The starting design was a 75-residue minibinder that laid one strand and one helix against a mostly helical patch of its target, 2-amino-4-hydroxy-6-hydroxymethyldihydropteridine pyrophosphokinase from unclassified Ignavibacteria. Every structure and binding outcome described here was computed, not measured.

Target sequence: MAQAKKHISYIGFGSNLGDRFSYLQKAVQLIEDSPGCRIVQLSSVYETKPFGIKEQENFLNGALELETDLELHLLLDFLKGIEHRLGRRKREKWDCREIDLDILFYDELVFSDDRVTVPHPYISVRDFVLIPLCEIAPGFFHPKLQISICDIVLQENEQYVIKIFSSPKSLKETYGLAK

Starting design: MKYELEITLKNGEEVTLIAEKLDDGYLRATIIEEDYEPLEYIEKNQESLFWLIEFYFRTMGENVEEVLEKIDFDN

The predicted pose of the binder on its target:
């Protein structure tokens, strides 16, 4: 791989199928095990109401700060590979998501194409994205909105977070992360 | 230019790797496993594409470096 600058990216994560916490732990492990990626911070894990379909289980959501030498589109494909590896093993088809990994910020870049948009549109309209971000990046400015992310005010219908499910420490105590 | 390669995993399962250069110069890899949705990568250079493929197979305990040596888009 050609050496590139180190970038700071914020990644949102979620799961509402099966052993939700185990899927989050595995995703964190796979990211941490990749060359050129280092998790700088993890948020608490929040239990949140499902978006859209009412008969789904609650989600577990959070965010992480990633130091990476991956360029934006390569980072996108890397995360897609992890989602596929964890969520597409041989089993019966389901509508729910084992793992979602979304790029929220990539440095201070404001960019959109047919594959990716940063900053992610949900940051300013979904508390299951905003609350974990504010926890780990309290001084970060939204490069498009030009406001501190912790100063963003959400409307009532944009609130999904129920409670803290677990601390960030529990996500990093899984197998492989100590190595 | 298009490559279609078969990879036999240690557990005996077969995986098809399709790697091709697109009209706009981007490279696409499609990984096809039985009973799975196809996984598609689209990257601008061979180094990035190979890094993704190697990482994906490494998560399954597989080394595909020799298979990837059969692919050359840079001529």
């Amino acid at each position: 791989m050609a050496q590139a600058k180190k970038h700071i990216s914020y990644i949102g994560f979620g799961s509402n199928l099966g052993d939700r916490f185990s899927y989050l732990q595995k995703a964190v492990q796979l990211i941490e095990d990749s060359p050129g990626c280092r998790i700088v911070q993890l948020s608490s894990v929040y239990e949140t109401k499902p978006f859209g379909i009412k008969e789904q289980e609650n989600f577990l959501n959070g965010a992480l700060e990633l130091e990476t030498d991956l360029e934006l589109h390569l980072l996108l494909d890397f995360l897609k590979g992890i989602e596929h590896r964890l969520g597409r093993r041989k089993r019966e088809k389901w509508d729910c998501r084992e793992i979602d990994l979304d790029i929220l910020f990539y440095d201070e870049l404001v960019f959109s194409d047919d594959r990716v948009t940063v900053p992610h549109p949900y940051i300013s309209v979904r508390d299951f994205v905003l609350i974990p971000l504010c926890e780990i990046a309290p001084g970060f400015f939204h490069p498009k909105l030009q406001i501190s992310i912790c100063d963003i005010v959400l409307q009532e219908n944009e609130q999904y977070v129920i409670k803290i499910f677990s601390s960030p420490k529990s996500l990093k105590e899984t197998y492989g992360l100590a190595k | 230019m298009k490559y279609e390669l078969e990879i036999t995993l240690k557990n005996g399962e077969e995986v098809t790797l399709i790697a091709e250069k697109l009209d706009d110069g981007y490279l696409r890899a499609t990984i096809i496993e039985e009973d799975y949705e196809p996984l598609e990568y689209i990257e601008k250079n061979q180094e990035s594409l190979f890094w993704l493929i190697e990482f994906y197979f490494r998560t399954m305990g597989e080394n595909v470096e020799e298979v990837l040596e059969k692919i050359d888009f840079d001529n």

The binder's fourth strand, from Leu39 to Glu43, ran along the target helix bearing Leu74, Asp77, Lys80, Gly81 and His84. The binder's first helix, from Ser48 to Met60, covered the adjoining surface, including target Phe78, Ile82 and Arg85. Each variant was made from, and compared with, the best design up to that point, called the working design.

The first variant carried F55M, in the binder helix, where Phe55 rested against target Ser34, Phe78 and Ile82. Predicted affinity was essentially unchanged, and Phe55 stayed. Methionine touched target Pro35 and Phe78, while elsewhere binder Glu33 gained a salt bridge to target Arg85 and binder Ile42 lost its backbone hydrogen bonds. These shifts may have offset one another.

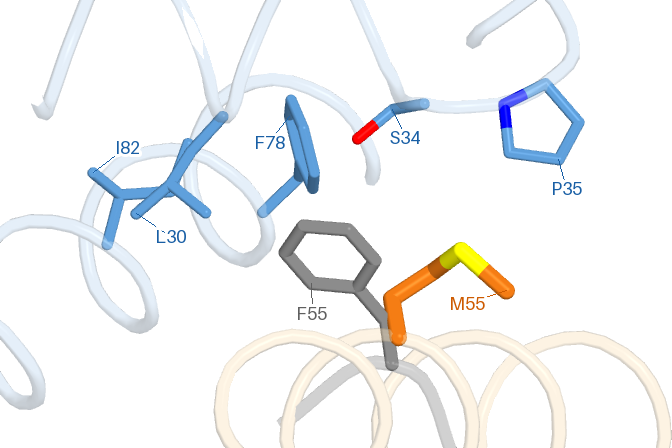
F55M near target Leu30, Ser34, Pro35, Phe78 and Ile82, with the old side chain gray, the new one orange and target residues blue. The close-ups each come from a single predicted structure, whose polar contacts are dashed; the text goes by what most predictions agree on, which may be fewer bonds.

S48T added a methyl group to a helix serine that lay against target Leu74. The modelled interface deteriorated, and the edit was dropped. Threonine still met Leu74, and a binder loop gained backbone hydrogen bonds to target Arg88 and Lys90, so the contacts did not explain the loss. A beta-branched side chain may have suited this helical site poorly.

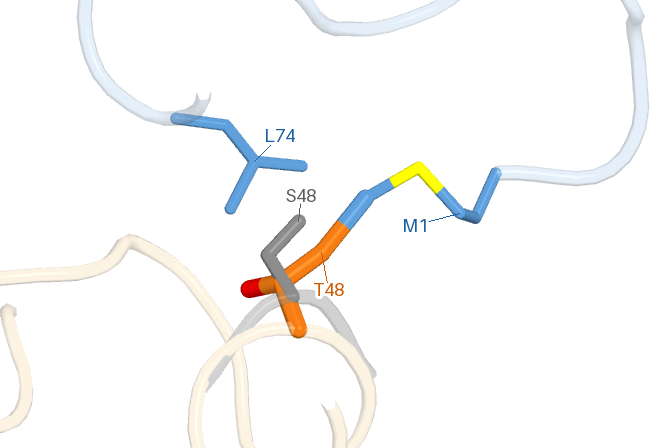
S48T with target Met1 and Leu74.

Further along the helix, M60Y replaced a methionine that leaned on target Arg85. There was no clear predicted gain or loss, so Met60 remained. Tyrosine lay against the same arginine, suggesting that a ring offered little beyond what methionine supplied.

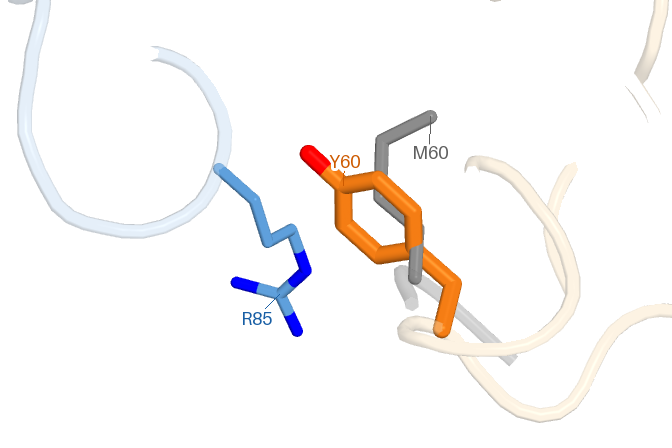
M60Y beside target Arg85.

In the strand, E43V removed a glutamate that touched target Leu74 and sat near the similarly charged Asp77. Predicted affinity fell sharply, and the variant was discarded. Valine only grazed Asp77 and no longer reached Leu74, and binder Ile42 lost its backbone hydrogen bond to Asp77. Any relief of charge repulsion was apparently outweighed by the poor fit of a short, branched, nonpolar side chain.

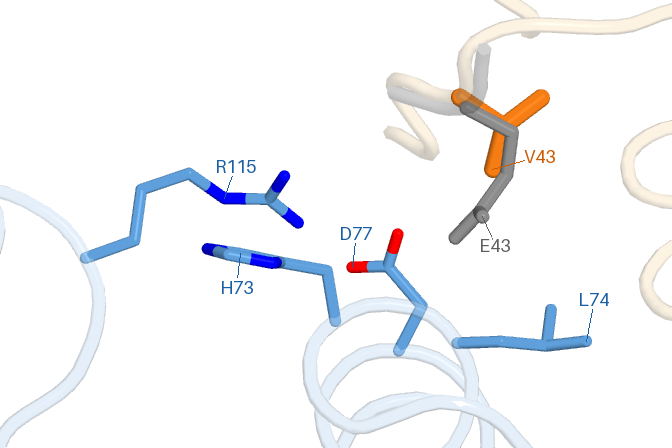
E43V with target His73, Leu74, Asp77 and Arg115.

I42L altered the neighboring strand residue, whose backbone was hydrogen-bonded to target Asp77 and Arg115. The modelled interface improved, and Leu42 entered the working design. Leucine kept both bonds and also packed against Arg115, while binder Asp35 and Glu37 picked up contacts with target Lys90. Moving the branch point outward probably helped the side chain meet the arginine.

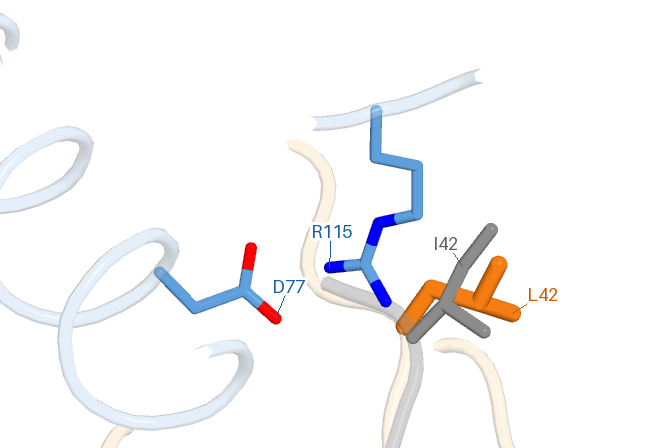
I42L beside target Asp77 and Arg115.

The next variant, M60L, put leucine in place of the methionine adjoining target Arg85. Predicted binding held steady, and the edit was not adopted. Leucine preserved the Arg85 contact, which seemed to depend little on side-chain shape.

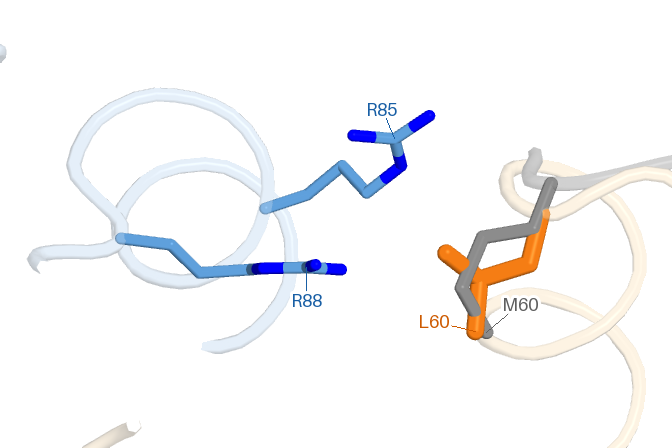
M60L with target Arg85 and Arg88.

L42F placed a ring where Leu42 packed against target Arg115 and bonded through its backbone to Asp77 and Arg115. The edit was expected to reduce affinity, so leucine was retained. Phenylalanine kept the backbone bonds but gave up the packing, and binder Glu43 came near another acidic residue, target Glu71. The rigid ring probably could not settle against Arg115 as leucine had.

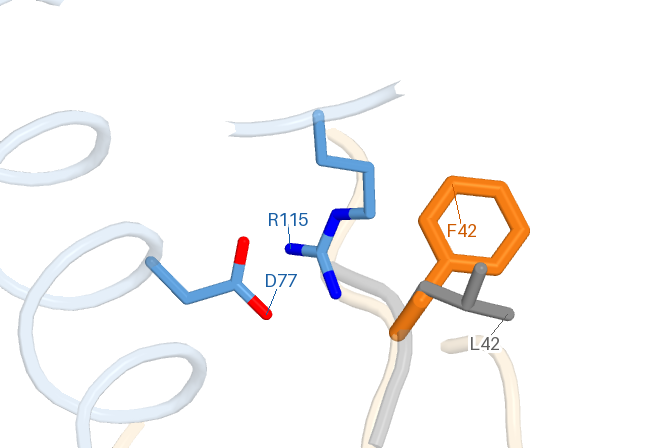
L42F beside target Asp77 and Arg115.

In the helix, W51F exchanged a tryptophan that contacted target Leu70 and Phe78 for a smaller aromatic residue. Predicted affinity rose, and Phe51 was carried forward with Leu42. The new ring touched only Leu70, and the binder loop's contacts with target Lys90 disappeared, so the contacts did not account for the gain. The smaller ring may simply have been easier to accommodate.

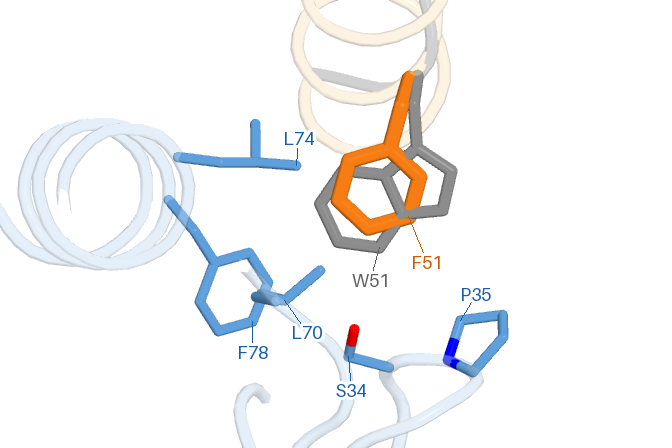
W51F among target Ser34, Pro35, Leu70, Leu74 and Phe78.

F55I substituted isoleucine for the ring lying against target Ser34, Phe78 and Ile82. The result was a large predicted loss, and Phe55 was kept. Isoleucine met target Pro35 and Phe78 but not Ser34 or Ile82. Methionine had made similar contacts without penalty, so the shorter reach and beta-branching of isoleucine may have made the difference.

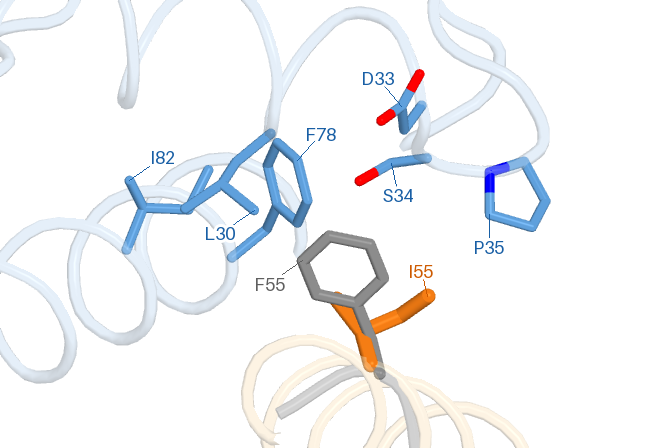
F55I among target Leu30, Asp33, Ser34, Pro35, Phe78 and Ile82.

S48V introduced a nonpolar side chain at the serine next to target Leu74. This was predicted to diminish binding severely and was rejected. The binder could no longer be placed reliably on the target, leaving no contacts to interpret. Taken with S48T, the result suggested that branching was unwelcome here and that losing the hydroxyl made matters worse.

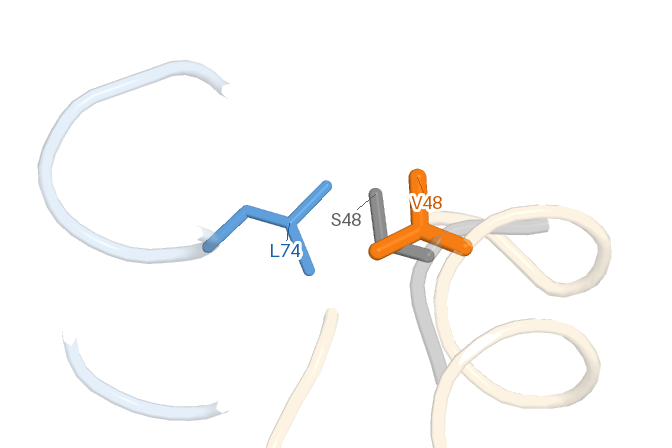
S48V with target Leu74.

Y41F+E43Q changed two strand residues together. Tyr41 had rested on target Asp77 and Gly81, while Glu43 had touched Leu74 with its charge close to Asp77. The pair was predicted to boost binding, and both edits joined the working design. Phe41 kept the tyrosine's contacts, and Gln43 retained Leu74 while adding hydrogen bonds to target Asp77 and the backbone of His73. A neutral amide of similar length plausibly turned repulsion into attraction, although neither edit was tested alone and the credit could not be divided.

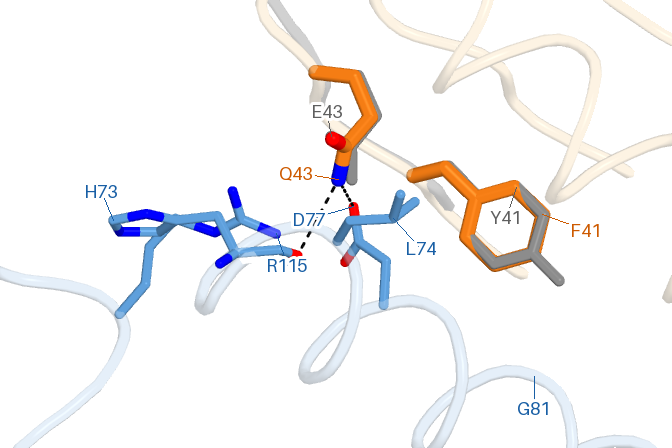
Y41F+E43Q with target His73, Leu74, Asp77, Gly81 and Arg115.

M60L was then tried in this new background, where Met60 still lay against target Arg85. The modelled interface neither improved nor deteriorated appreciably, and methionine stayed. Leucine again made the same contact, consistent with a tolerant position.

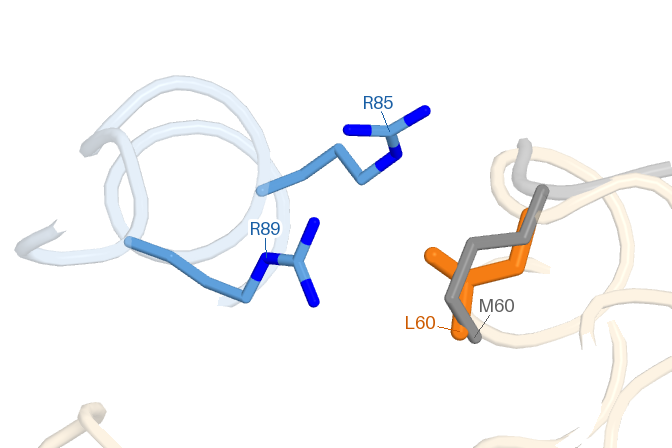
M60L with target Arg85 and Arg89.

F55M+Y56L replaced adjacent aromatic residues in the helix. Phe55 by then contacted target Leu30, Ser34, Phe78 and Ile82, and Tyr56 covered Gly81, His84 and Arg85. Predicted affinity fell, and neither edit was kept. Met55 reached only target Pro35, and Leu56 only Gly81. The reduced coverage probably caused the loss, but although F55M had been neutral in an earlier background, this variant did not isolate Y56L.

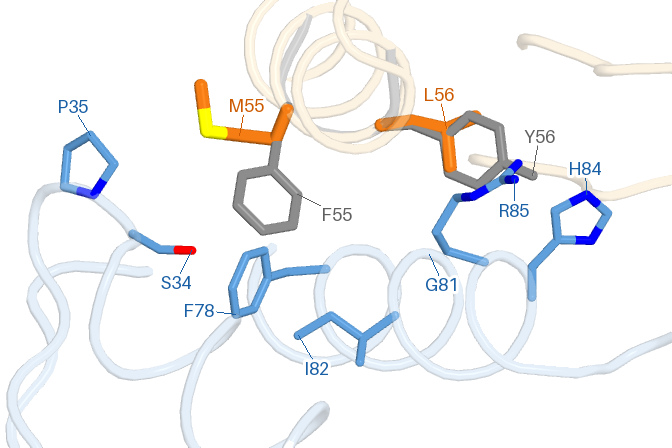
F55M+Y56L among target Ser34, Pro35, Phe78, Gly81, Ile82, His84 and Arg85.

The single edit F55L put leucine at the same site among target Leu30, Ser34, Phe78 and Ile82. A predicted loss followed, leaving the working design as it was. Only the Phe78 contact survived, suggesting that hydrophobicity was not enough without the reach to span this patch.

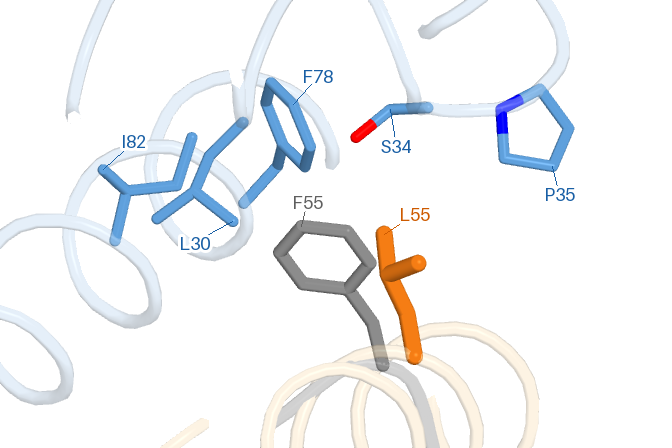
F55L among target Leu30, Ser34, Pro35, Phe78 and Ile82.

L52M lengthened a helix residue seated against target Leu74, Asp77 and Phe78. The modelled interface deteriorated markedly, and Leu52 was retained. Methionine touched the same residues, though binder Leu39 lost target Gly81, binder Phe55 lost target Ser34, and binder Phe51 gained target Leu74. These small shifts did not fully explain so large an effect, but leucine's shape may have helped seat the strand and helix together.

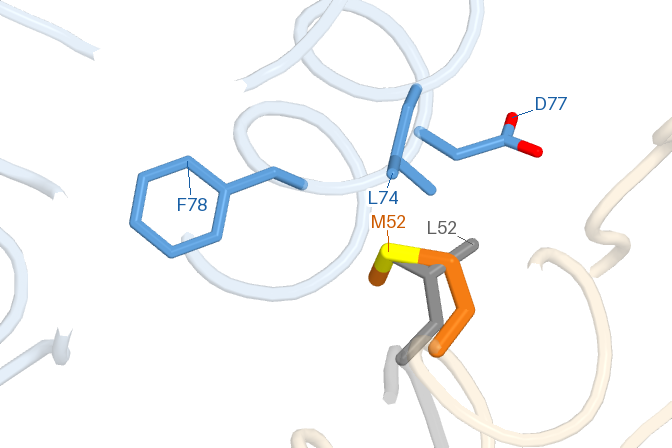
L52M against target Leu74, Asp77 and Phe78.

In the loop preceding the strand, E37Q neutralized a glutamate whose backbone was hydrogen-bonded to target His84. Expected affinity stayed about level, so Glu37 remained. Glutamine made the same bond, as was reasonable for an interaction that did not use the side chain.

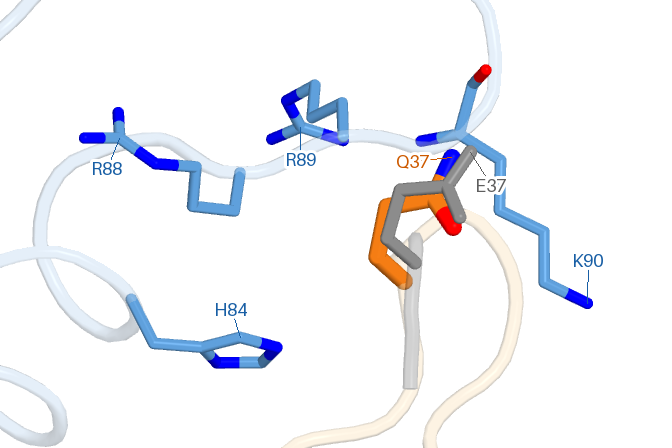
E37Q with target His84, Arg88, Arg89 and Lys90.

D35K+Q43F combined a charge reversal in the loop with an aromatic residue in the strand. Asp35 had only brushed target Arg88, whereas Gln43 had touched Leu74 and formed hydrogen bonds with His73 and Asp77. The pair was expected to reduce affinity greatly and was set aside. No dependable binding arrangement emerged. Phenylalanine's inability to form the glutamine's hydrogen bonds was a plausible cause, but a contribution from Lys35 could not be excluded.

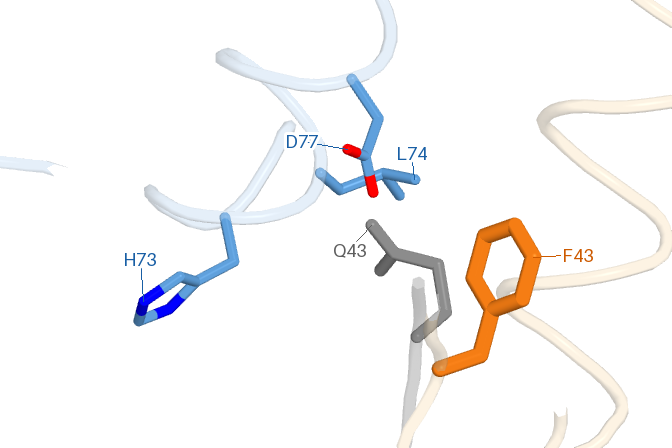
The Q43F edit with target His73, Leu74 and Asp77.

The best design overall carried Y41F+I42L+E43Q+W51F. It showed a large predicted gain over the starting design, and its interface was modelled with confidence.

Final design: MKYELEITLKNGEEVTLIAEKLDDGYLRATIIEEDYEPLEFLQKNQESLFFLIEFYFRTMGENVEEVLEKIDFDN

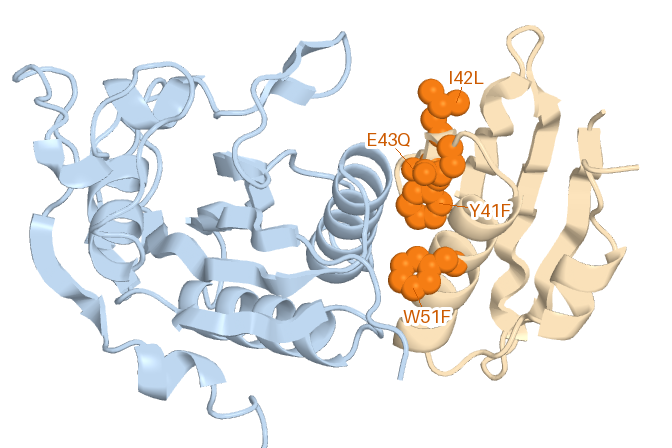
The whole final complex, with the target pale blue, the binder pale orange and the side chains that differ from the start as orange spheres.

Against this target, the predictions favored a strand held by backbone hydrogen bonds to target Asp77, Lys80 and Arg115. At binder position 42, leucine against Arg115 was preferred to isoleucine or phenylalanine. At position 43, the favored residue was glutamine, long, neutral and able to bond with target His73 and Asp77, though it was tested only alongside Phe41. Both variants with a hydrophobic residue at 43 brought large predicted losses.

In the binder helix, the predictions favored a small serine at 48, phenylalanine over tryptophan at 51, and leucine at 52 against target Leu74 and Phe78. Aromatic residues at 55 and 56 gave the broadest coverage, and Thr59, which was never varied, hydrogen-bonded to target Arg85. Binder positions 37 and 60 tolerated the edits tried without predicted benefit. The changes to avoid were beta-branched residues at 48, shorter aliphatic side chains at 55, and methionine at 52.